# Editing a minibinder against a Betaproteobacteria transcriptional regulator

The target is a transcriptional regulator from Betaproteobacteria.

Target sequence: MNIKAKAKKATKDLSPQAMEEVFARVAEYFNVLSEPSRLRIMYAVCSGEKSVSEVIELCGSSQANVSRHLTALHKAGILLRRKEGTTVFYSIADNATVEMCQTVCAKIAESLH

Starting binder sequence: SPEEELKKELEKLLSENEDLKDEAEEILKKKAERKGGGKEERAQFEKELDEFIEKADGVMEMVDKGEITIDEASEMFKKIREEVKEVGKQ

Modelled complex:
């Protein structure tokens, strides 16, 4: 089933007011992703679940900066959080987001050759 | 080794930071639902949660800058968590 058919099925029979809410939430979603540091963190997590310490190491940023962006991504529903003992892990909540970001990254990377 | 002990202490602090944020979200969300759960209550929830997240991020920034110790940061988190509980009772 292609993405167009899935999106059309999901929005079928929504009122105009409900569709405006969908558009507002989609805009907020992209606004969260419009930060390079958050994209770097998503890139670090997209290969599999990572601890906060692992994300800090992969991104080369301060713990405060990484923690702030992980919080924002979790609040937006893009990342899942789970705790194991004293260690906190993050993973991708939505594979569609990862696929979209990877597609855009590949397109932009290709344009820089 | 001293490096392993420091890394272990930092990992514990990172966990405390995450616990604070999770607890703040849970408590403040329940407050918003208790008050009706409408758009205004959700907006107040987001504002209050952001304020506590900023406080927690501020503590971590102070540790990054060497302005406070890990133990001092842990104590500050405890005080912020008490504040979250008081706000949640309103």
């Amino acid at each position: 089933m292609n993405i167009k058919a899935k999106a059309k099925k999901a929005t079928k029979d929504l009122s105009p007011q409900a569709m405006e809410e969908v558009f507002a939430r989609v805009a907020e979603y992209f606004n969260v992703l419009s930060e390079p540091s958050r994209l770097r963190i998503m890139y670090a997590v997209c290969s599999g679940e990572k601890s906060v310490s692992e994300v800090i190491e992969l991104c080369g940023s301060s713990q405060a900066n990484v923690s702030r962006h992980l919080t924002a991504l979790h609040k937006a529903g893009i990342l899942l959080r789970r705790k194991e003992g004293t260690t906190v892990f993050y993973s991708i909540a939505d594979n569609a987001t990862v696929e979209m970001c990877q597609t855009v990254c590949a397109k932009i990377a290709e344009s820089l050759h | 080794s001293p490096e392993e002990e420091l890394k272990k202490e930092l990992e514990k602090l990172l966990s405390e930071n995450e616990d604070l944020k999770d607890e703040a979200e849970e408590i403040l969300k329940k407050k918003a639902e208790r008050k009706g759960g409408g758009k205004e209550e959700r907006a107040q929830f987001e504002k209050e949660l952001d304020e506590f997240i900023e406080k927690a991020d501020g503590v971590m920034e102070m540790v990054d800058k060497g302005e406070i110790t890990i133990d001092e940061a842990s104590e500050m988190f405890k005080k912020i968590r008490e504040e979250v509980k008081e706000v949640g009772k309103q």

All structures and binding effects here are computed predictions, not measurements.

## K to R at position 7

Arginine replaces K7, a residue in the binder's first helix that only grazes target E57. Predicted affinity is about the same, and the starting design remains the running best. R7 forms no lasting contact with the target, which suggests that this position is too peripheral for an exchange of positive side chains to matter.

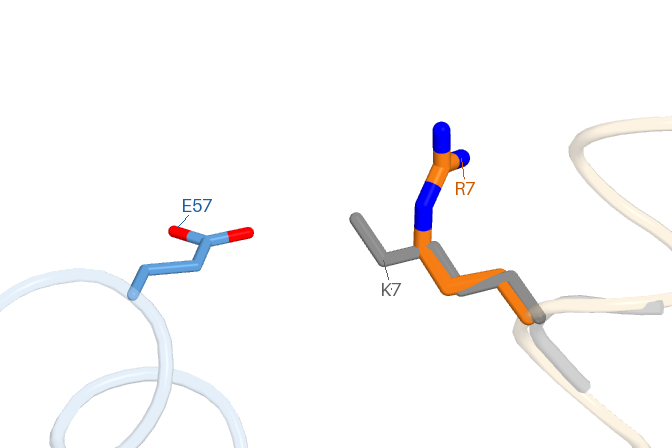
K to R at position 7 beside target E57, with the old side chain in gray, the new one in orange and the target in blue. The close-ups each come from a single predicted structure, whose polar contacts are dashed; the description keeps to bonds found in a majority of the models.

## D to H at position 64

Histidine replaces D64 in the binder's second helix. The aspartate rests against target S62 and Q63, hydrogen bonding to both and to the backbone of target A64. The edit is predicted to be damaging and is dropped. The model cannot place this variant confidently, possibly because a bulky, mostly neutral ring cannot accept hydrogen bonds as the compact carboxylate does.

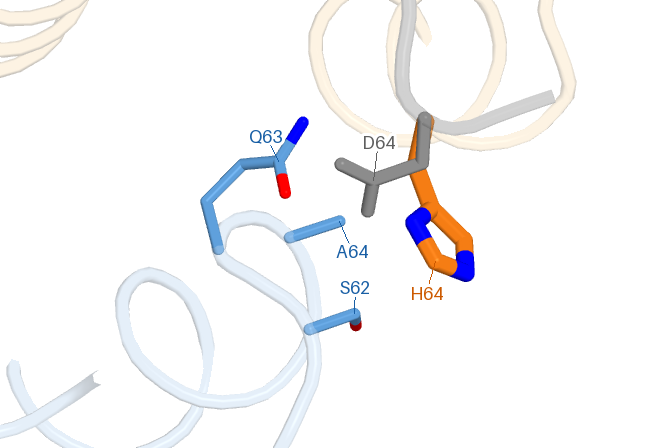
D to H at position 64, with target S62, Q63 and A64.

## E to L at position 11 and D to S at position 57

Leucine replaces binder E11, which hydrogen bonds to target S53, and serine replaces binder D57, which lies against target R68 in a salt bridge. Predicted affinity is far lower, so neither edit is kept. No reliable binding pose emerges. Leucine's side chain cannot hydrogen bond and serine has no charge to offer arginine, so either loss could be responsible.

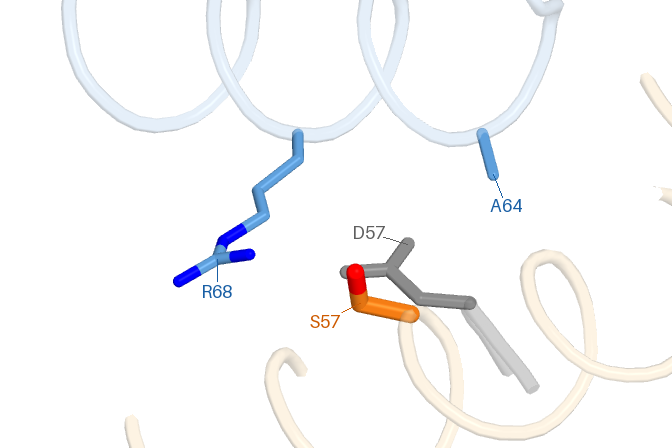
D to S at position 57, with target A64 and R68.

## K to W at position 21 and V to Y at position 63

Binder K21, which hydrogen bonds to target T71, becomes tryptophan, while binder V63, which brushes target Q63, becomes tyrosine. By the model, this variant is much less likely to bind, and the starting design stands. Its placement on the target is uncertain. The large rings may crowd the interface, but their effects cannot be separated.

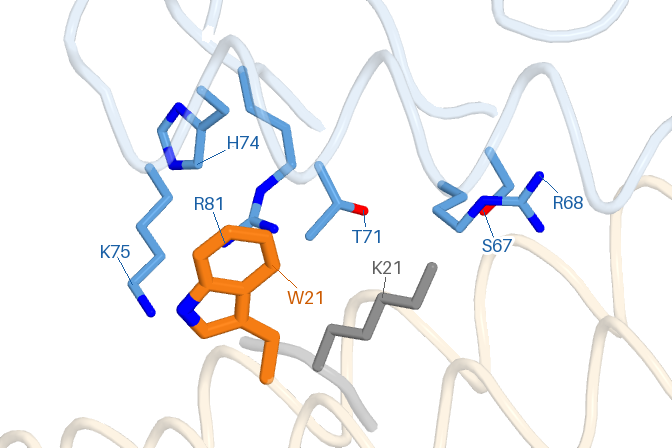
K to W at position 21, with target S67, R68, T71, H74, K75 and R81.

## S to T at position 15

Threonine replaces binder S15, which hydrogen bonds to target K83 and the backbone of target T86 while resting against T86. The edit is predicted to be tolerated, though without a gain it is not adopted. T15 retains the T86 contacts but loses the bond to K83. Its hydroxyl probably preserves enough of serine's role beside this target loop.

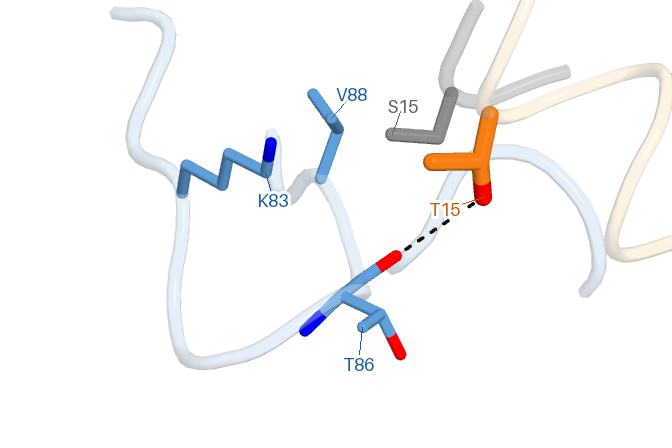
S to T at position 15, with target K83, T86 and V88.

## L to N at position 10

In the binder's first helix, asparagine takes the place of L10, which only just reaches target Q63. Predicted affinity is higher, and this variant becomes the running best. N10 hydrogen bonds to Q63, plausibly because an amide suits glutamine better than a hydrocarbon does. Binder D64 also trades its hydrogen bond to target S62 for one to the Q63 backbone.

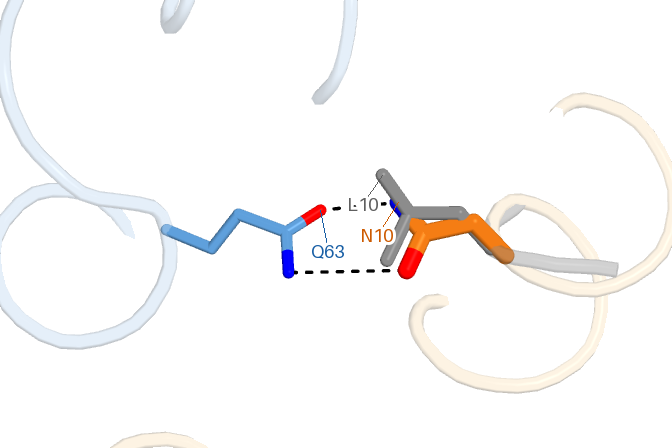
L to N at position 10, with target Q63.

## K to A at position 8 and E to F at position 18

Alanine replaces binder K8, which has no persistent target contact. Phenylalanine replaces binder E18, which forms a salt bridge with target R81, lies against target V88 and Y90, and hydrogen bonds to Y90. The modelled interface improves, and both edits are carried forward.

A8 makes no stable contact either, whereas F18 lies across the target's strand residues R81, R82, K83 and V88. Valine and the hydrocarbon stems of arginine and lysine can offer a ring a nonpolar surface, a plausible source of the gain, although neither edit is tested alone. Binder E25 now pairs with R81 in place of binder D22, and binder N10 loses its bond to target Q63.

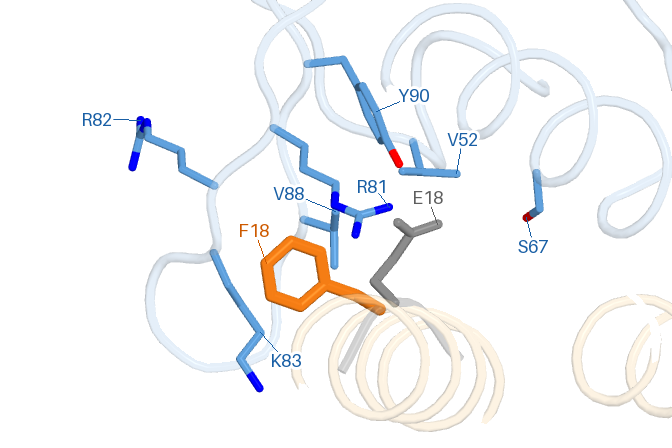
E to F at position 18, with target residues including R81, R82, K83, V88 and Y90.

## I to Y at position 53

Tyrosine replaces I53, which sits in the binder's second helix against target T71 and K75. The edit is predicted to be advantageous and joins the running best. Y53 stays against T71 and hydrogen bonds to target R81, so the benefit may come from combining a packing surface with a far-reaching hydroxyl. Binder N17, K21 and D57 also gain hydrogen bonds to target S67, while D57 gives up its salt bridge to target R68.

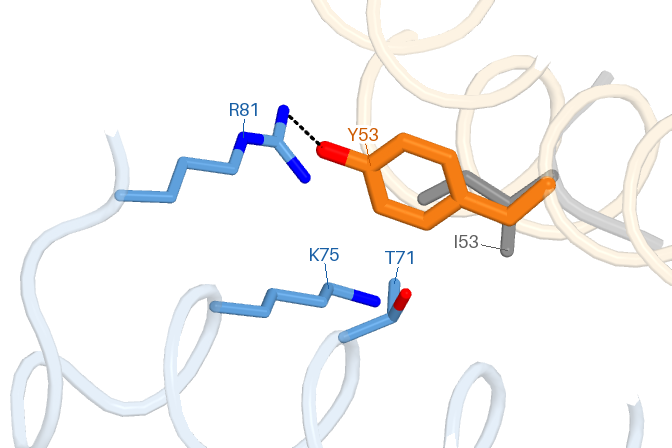
I to Y at position 53, with target T71, K75 and R81.

## D to L at position 64

Leucine replaces binder D64, which now hydrogen bonds to the side chain of target Q63 and the backbone of target Q63 and A64. The modelled interface deteriorates sharply, and the edit is discarded. L64 merely grazes A64. Backbone amides near the start of a helix make good partners for a carboxylate, which may explain why neither leucine nor histidine substitutes for aspartate.

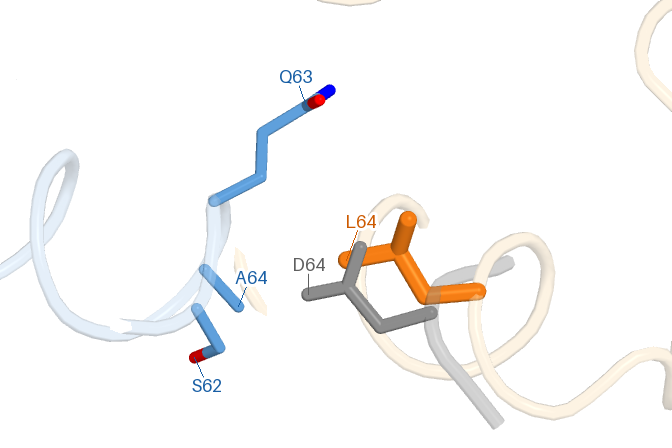
D to L at position 64, with target S62, Q63 and A64.

## F to H at position 18 and E to K at position 46

Histidine replaces binder F18, which covers target R81, R82, K83 and V88, and lysine replaces binder E46, which forms a salt bridge with target K75. Predicted affinity is much lower, leaving the running best unchanged.

H18 contacts target S67, V88 and Y90, hydrogen bonding to the serine and tyrosine, and K46 finds no steady partner. The lost packing along R81 to K83 and the reversed charge near K75 could each contribute.

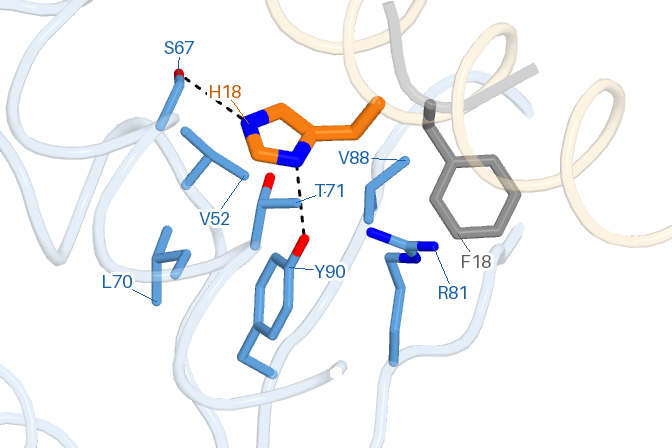
F to H at position 18, with target residues including S67, R81, V88 and Y90.

## N to T at position 10 and E to A at position 54

Binder N10, by now only brushing target Q63, becomes threonine, and binder E54, salt-bridged to target R68, becomes alanine. By the model, the variant is about as likely to bind as the running best, and it is not adopted. Neither new residue holds a target contact. The E54 bridge may be dispensable, or gains elsewhere, such as a hydrogen bond from binder D64 to target S62, may offset its loss.

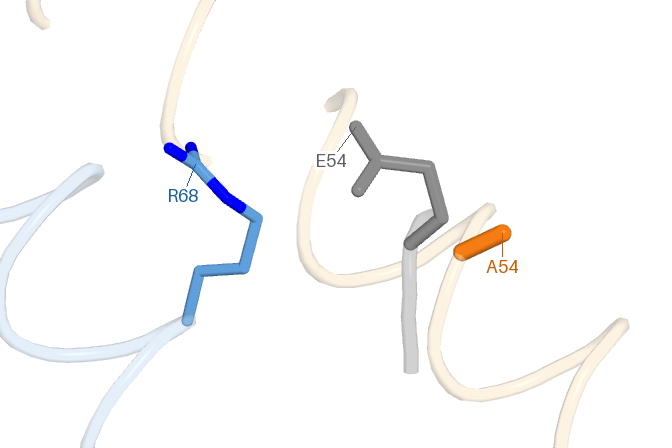
E to A at position 54, with target R68.

## M to Q at position 60

Glutamine replaces binder M60, which nestles against target Q63 and A64. Predicted affinity is lower, so methionine stays. Q60 touches the same residues, and its own contacts therefore do not explain the result. A polar amide may be more costly to bury here, and the hydrogen bonds from binder N17 to target S67 and from binder D64 to the Q63 side chain also disappear.

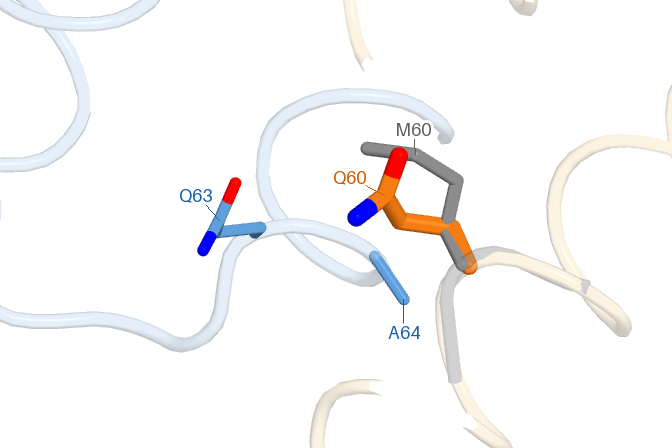
M to Q at position 60, with target Q63 and A64.

## F to M at position 18

Methionine takes the place of binder F18, the ring lying over target R81, R82, K83 and V88. The modelled interface holds roughly level, and the running best keeps phenylalanine. M18 covers the same residues, suggesting that this patch needs a sizeable nonpolar side chain but not necessarily an aromatic one.

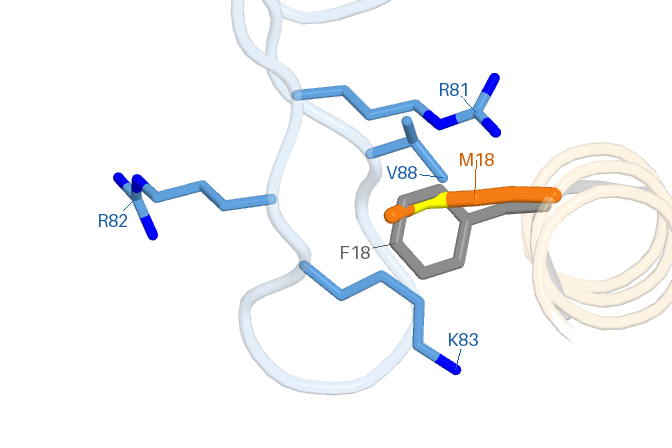
F to M at position 18, with target R81, R82, K83 and V88.

## E to K at position 25

Lysine replaces E25, which reaches from the binder's first helix to form a salt bridge with target R81. This variant is less likely to bind, by the model, and is set aside. K25 makes only glancing contact with target H74. The likely cost is that an attraction to R81 gives way to a positive charge facing an already positive surface.

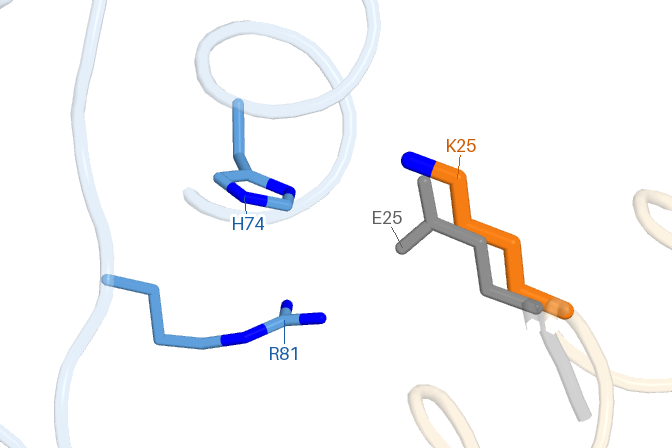
E to K at position 25, with target H74 and R81.

## S to D at position 15 and E to D at position 46

Aspartate replaces both binder S15, which hydrogen bonds to target K83 and touches target T86, and binder E46, which pairs with target K75. Together the edits are predicted to be severely damaging, and neither is retained.

The binder adopts a different pose, with salt bridges from D15 to K83 and from D46 to target R68. These new charge pairs apparently fail to make up for the former arrangement, though which edit drives the shift is unresolved.

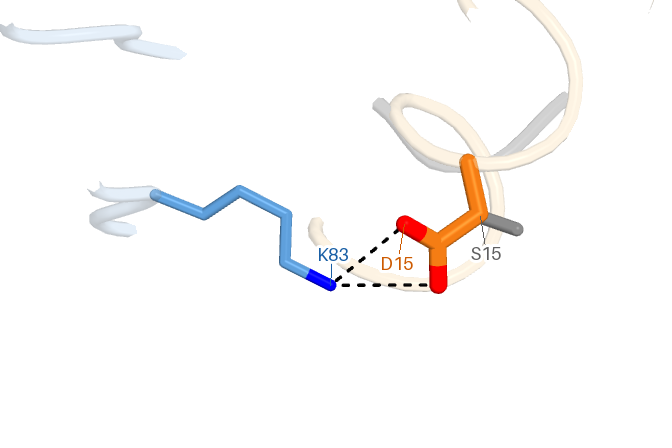
S to D at position 15, with target K83 and the old binder laid onto the new pose.

## L to I at position 14

Isoleucine replaces binder L14, which leans on target V52. Predicted affinity is essentially unchanged, so leucine remains. I14 reaches both V52 and target V88, while binder E11 loses its hydrogen bond to target S53. Either aliphatic shape seems to suit this nonpolar spot.

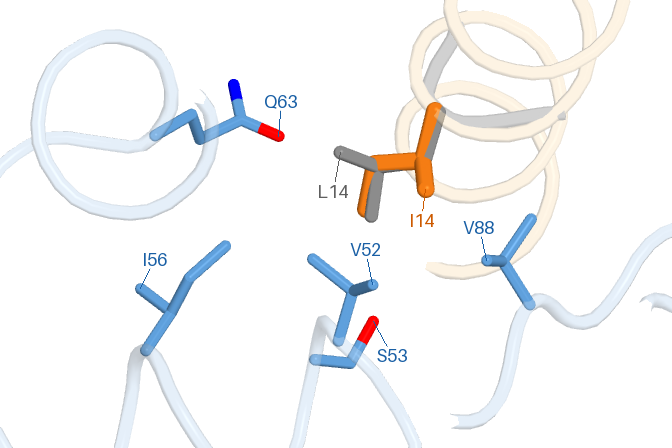
L to I at position 14, with target V52, S53, I56, Q63 and V88.

## D to A at position 57

Alanine replaces binder D57, which hydrogen bonds to target S67 and lies against both S67 and target R68. The modelled interface deteriorates, and the edit is dropped. A57 only skims target A64 and R68, and binder N17 and K21 also lose their bonds to S67. Aspartate probably supplies reach and charge that small neutral residues lack, consistent with the earlier variant carrying serine here.

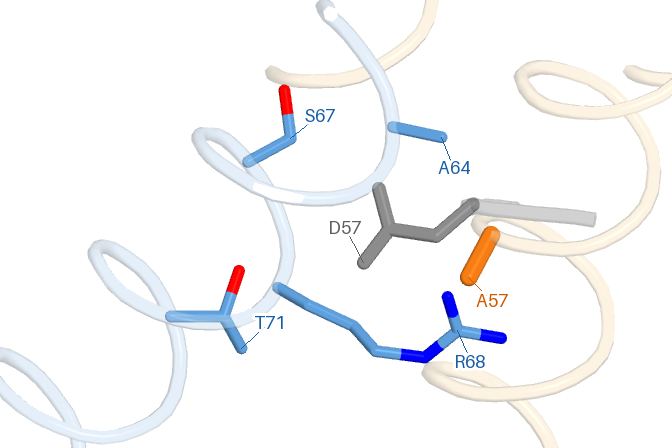
D to A at position 57, with target A64, S67, R68 and T71.

## G to E at position 58

Glutamate replaces binder G58, which has only marginal contact with target R68. The edit is predicted to be tolerated but is not carried forward. E58 forms no lasting interaction with the target, suggesting that an acid near an arginine adds little unless it is positioned to pair with it.

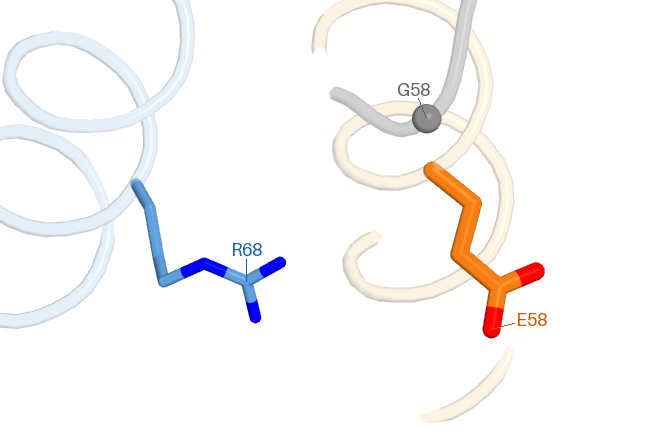
G to E at position 58, with target R68.

## The resulting design

The overall best design carries K to A at position 8, L to N at position 10, E to F at position 18 and I to Y at position 53. Its predicted affinity is far higher than that of the starting design, and its interface is modelled with confidence.

Final binder sequence: SPEEELKAENEKLLSENFDLKDEAEEILKKKAERKGGGKEERAQFEKELDEFYEKADGVMEMVDKGEITIDEASEMFKKIREEVKEVGKQ

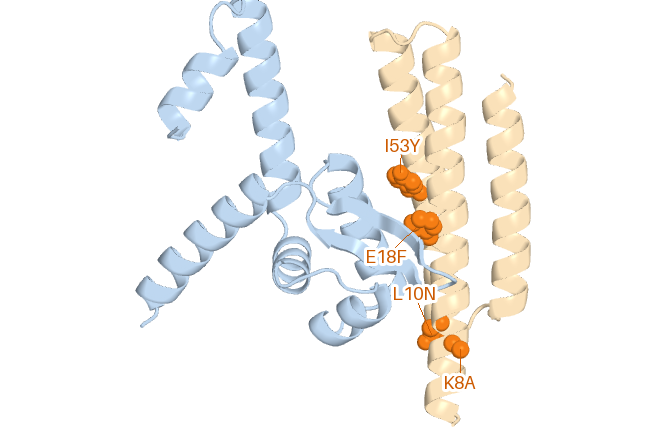
The final complex, with the target in pale blue, the binder in pale orange and the side chains that differ from the start as orange spheres.

## What this target wants from a binder

On the binder's first helix, the predictions favor an aliphatic residue at position 14 against target V52, a small hydroxyl residue at 15 beside target T86, and phenylalanine or methionine at 18 across the target's strands. Asparagine is preferred to leucine at binder position 10, although its hydrogen bond does not persist in the final design.

On the second helix, they favor tyrosine at 53 to span target T71 and R81, methionine at 60 against target Q63 and A64, and aspartate at 64 to accept hydrogen bonds from the backbone of those same residues. Aspartate at 57 joins binder N17 and K21 in hydrogen bonding to target S67.

Around these positions, the predictions favor acidic side chains facing target R68, K75, R81 and K83, with direct support for binder E25, though not every salt bridge appears necessary. They argue against replacing binder D64, shortening D57, making position 60 polar or turning an interface acid into lysine. Large aromatics introduced together at binder positions 21 and 63, and aspartates introduced together at 15 and 46, are also strongly disfavored by the model.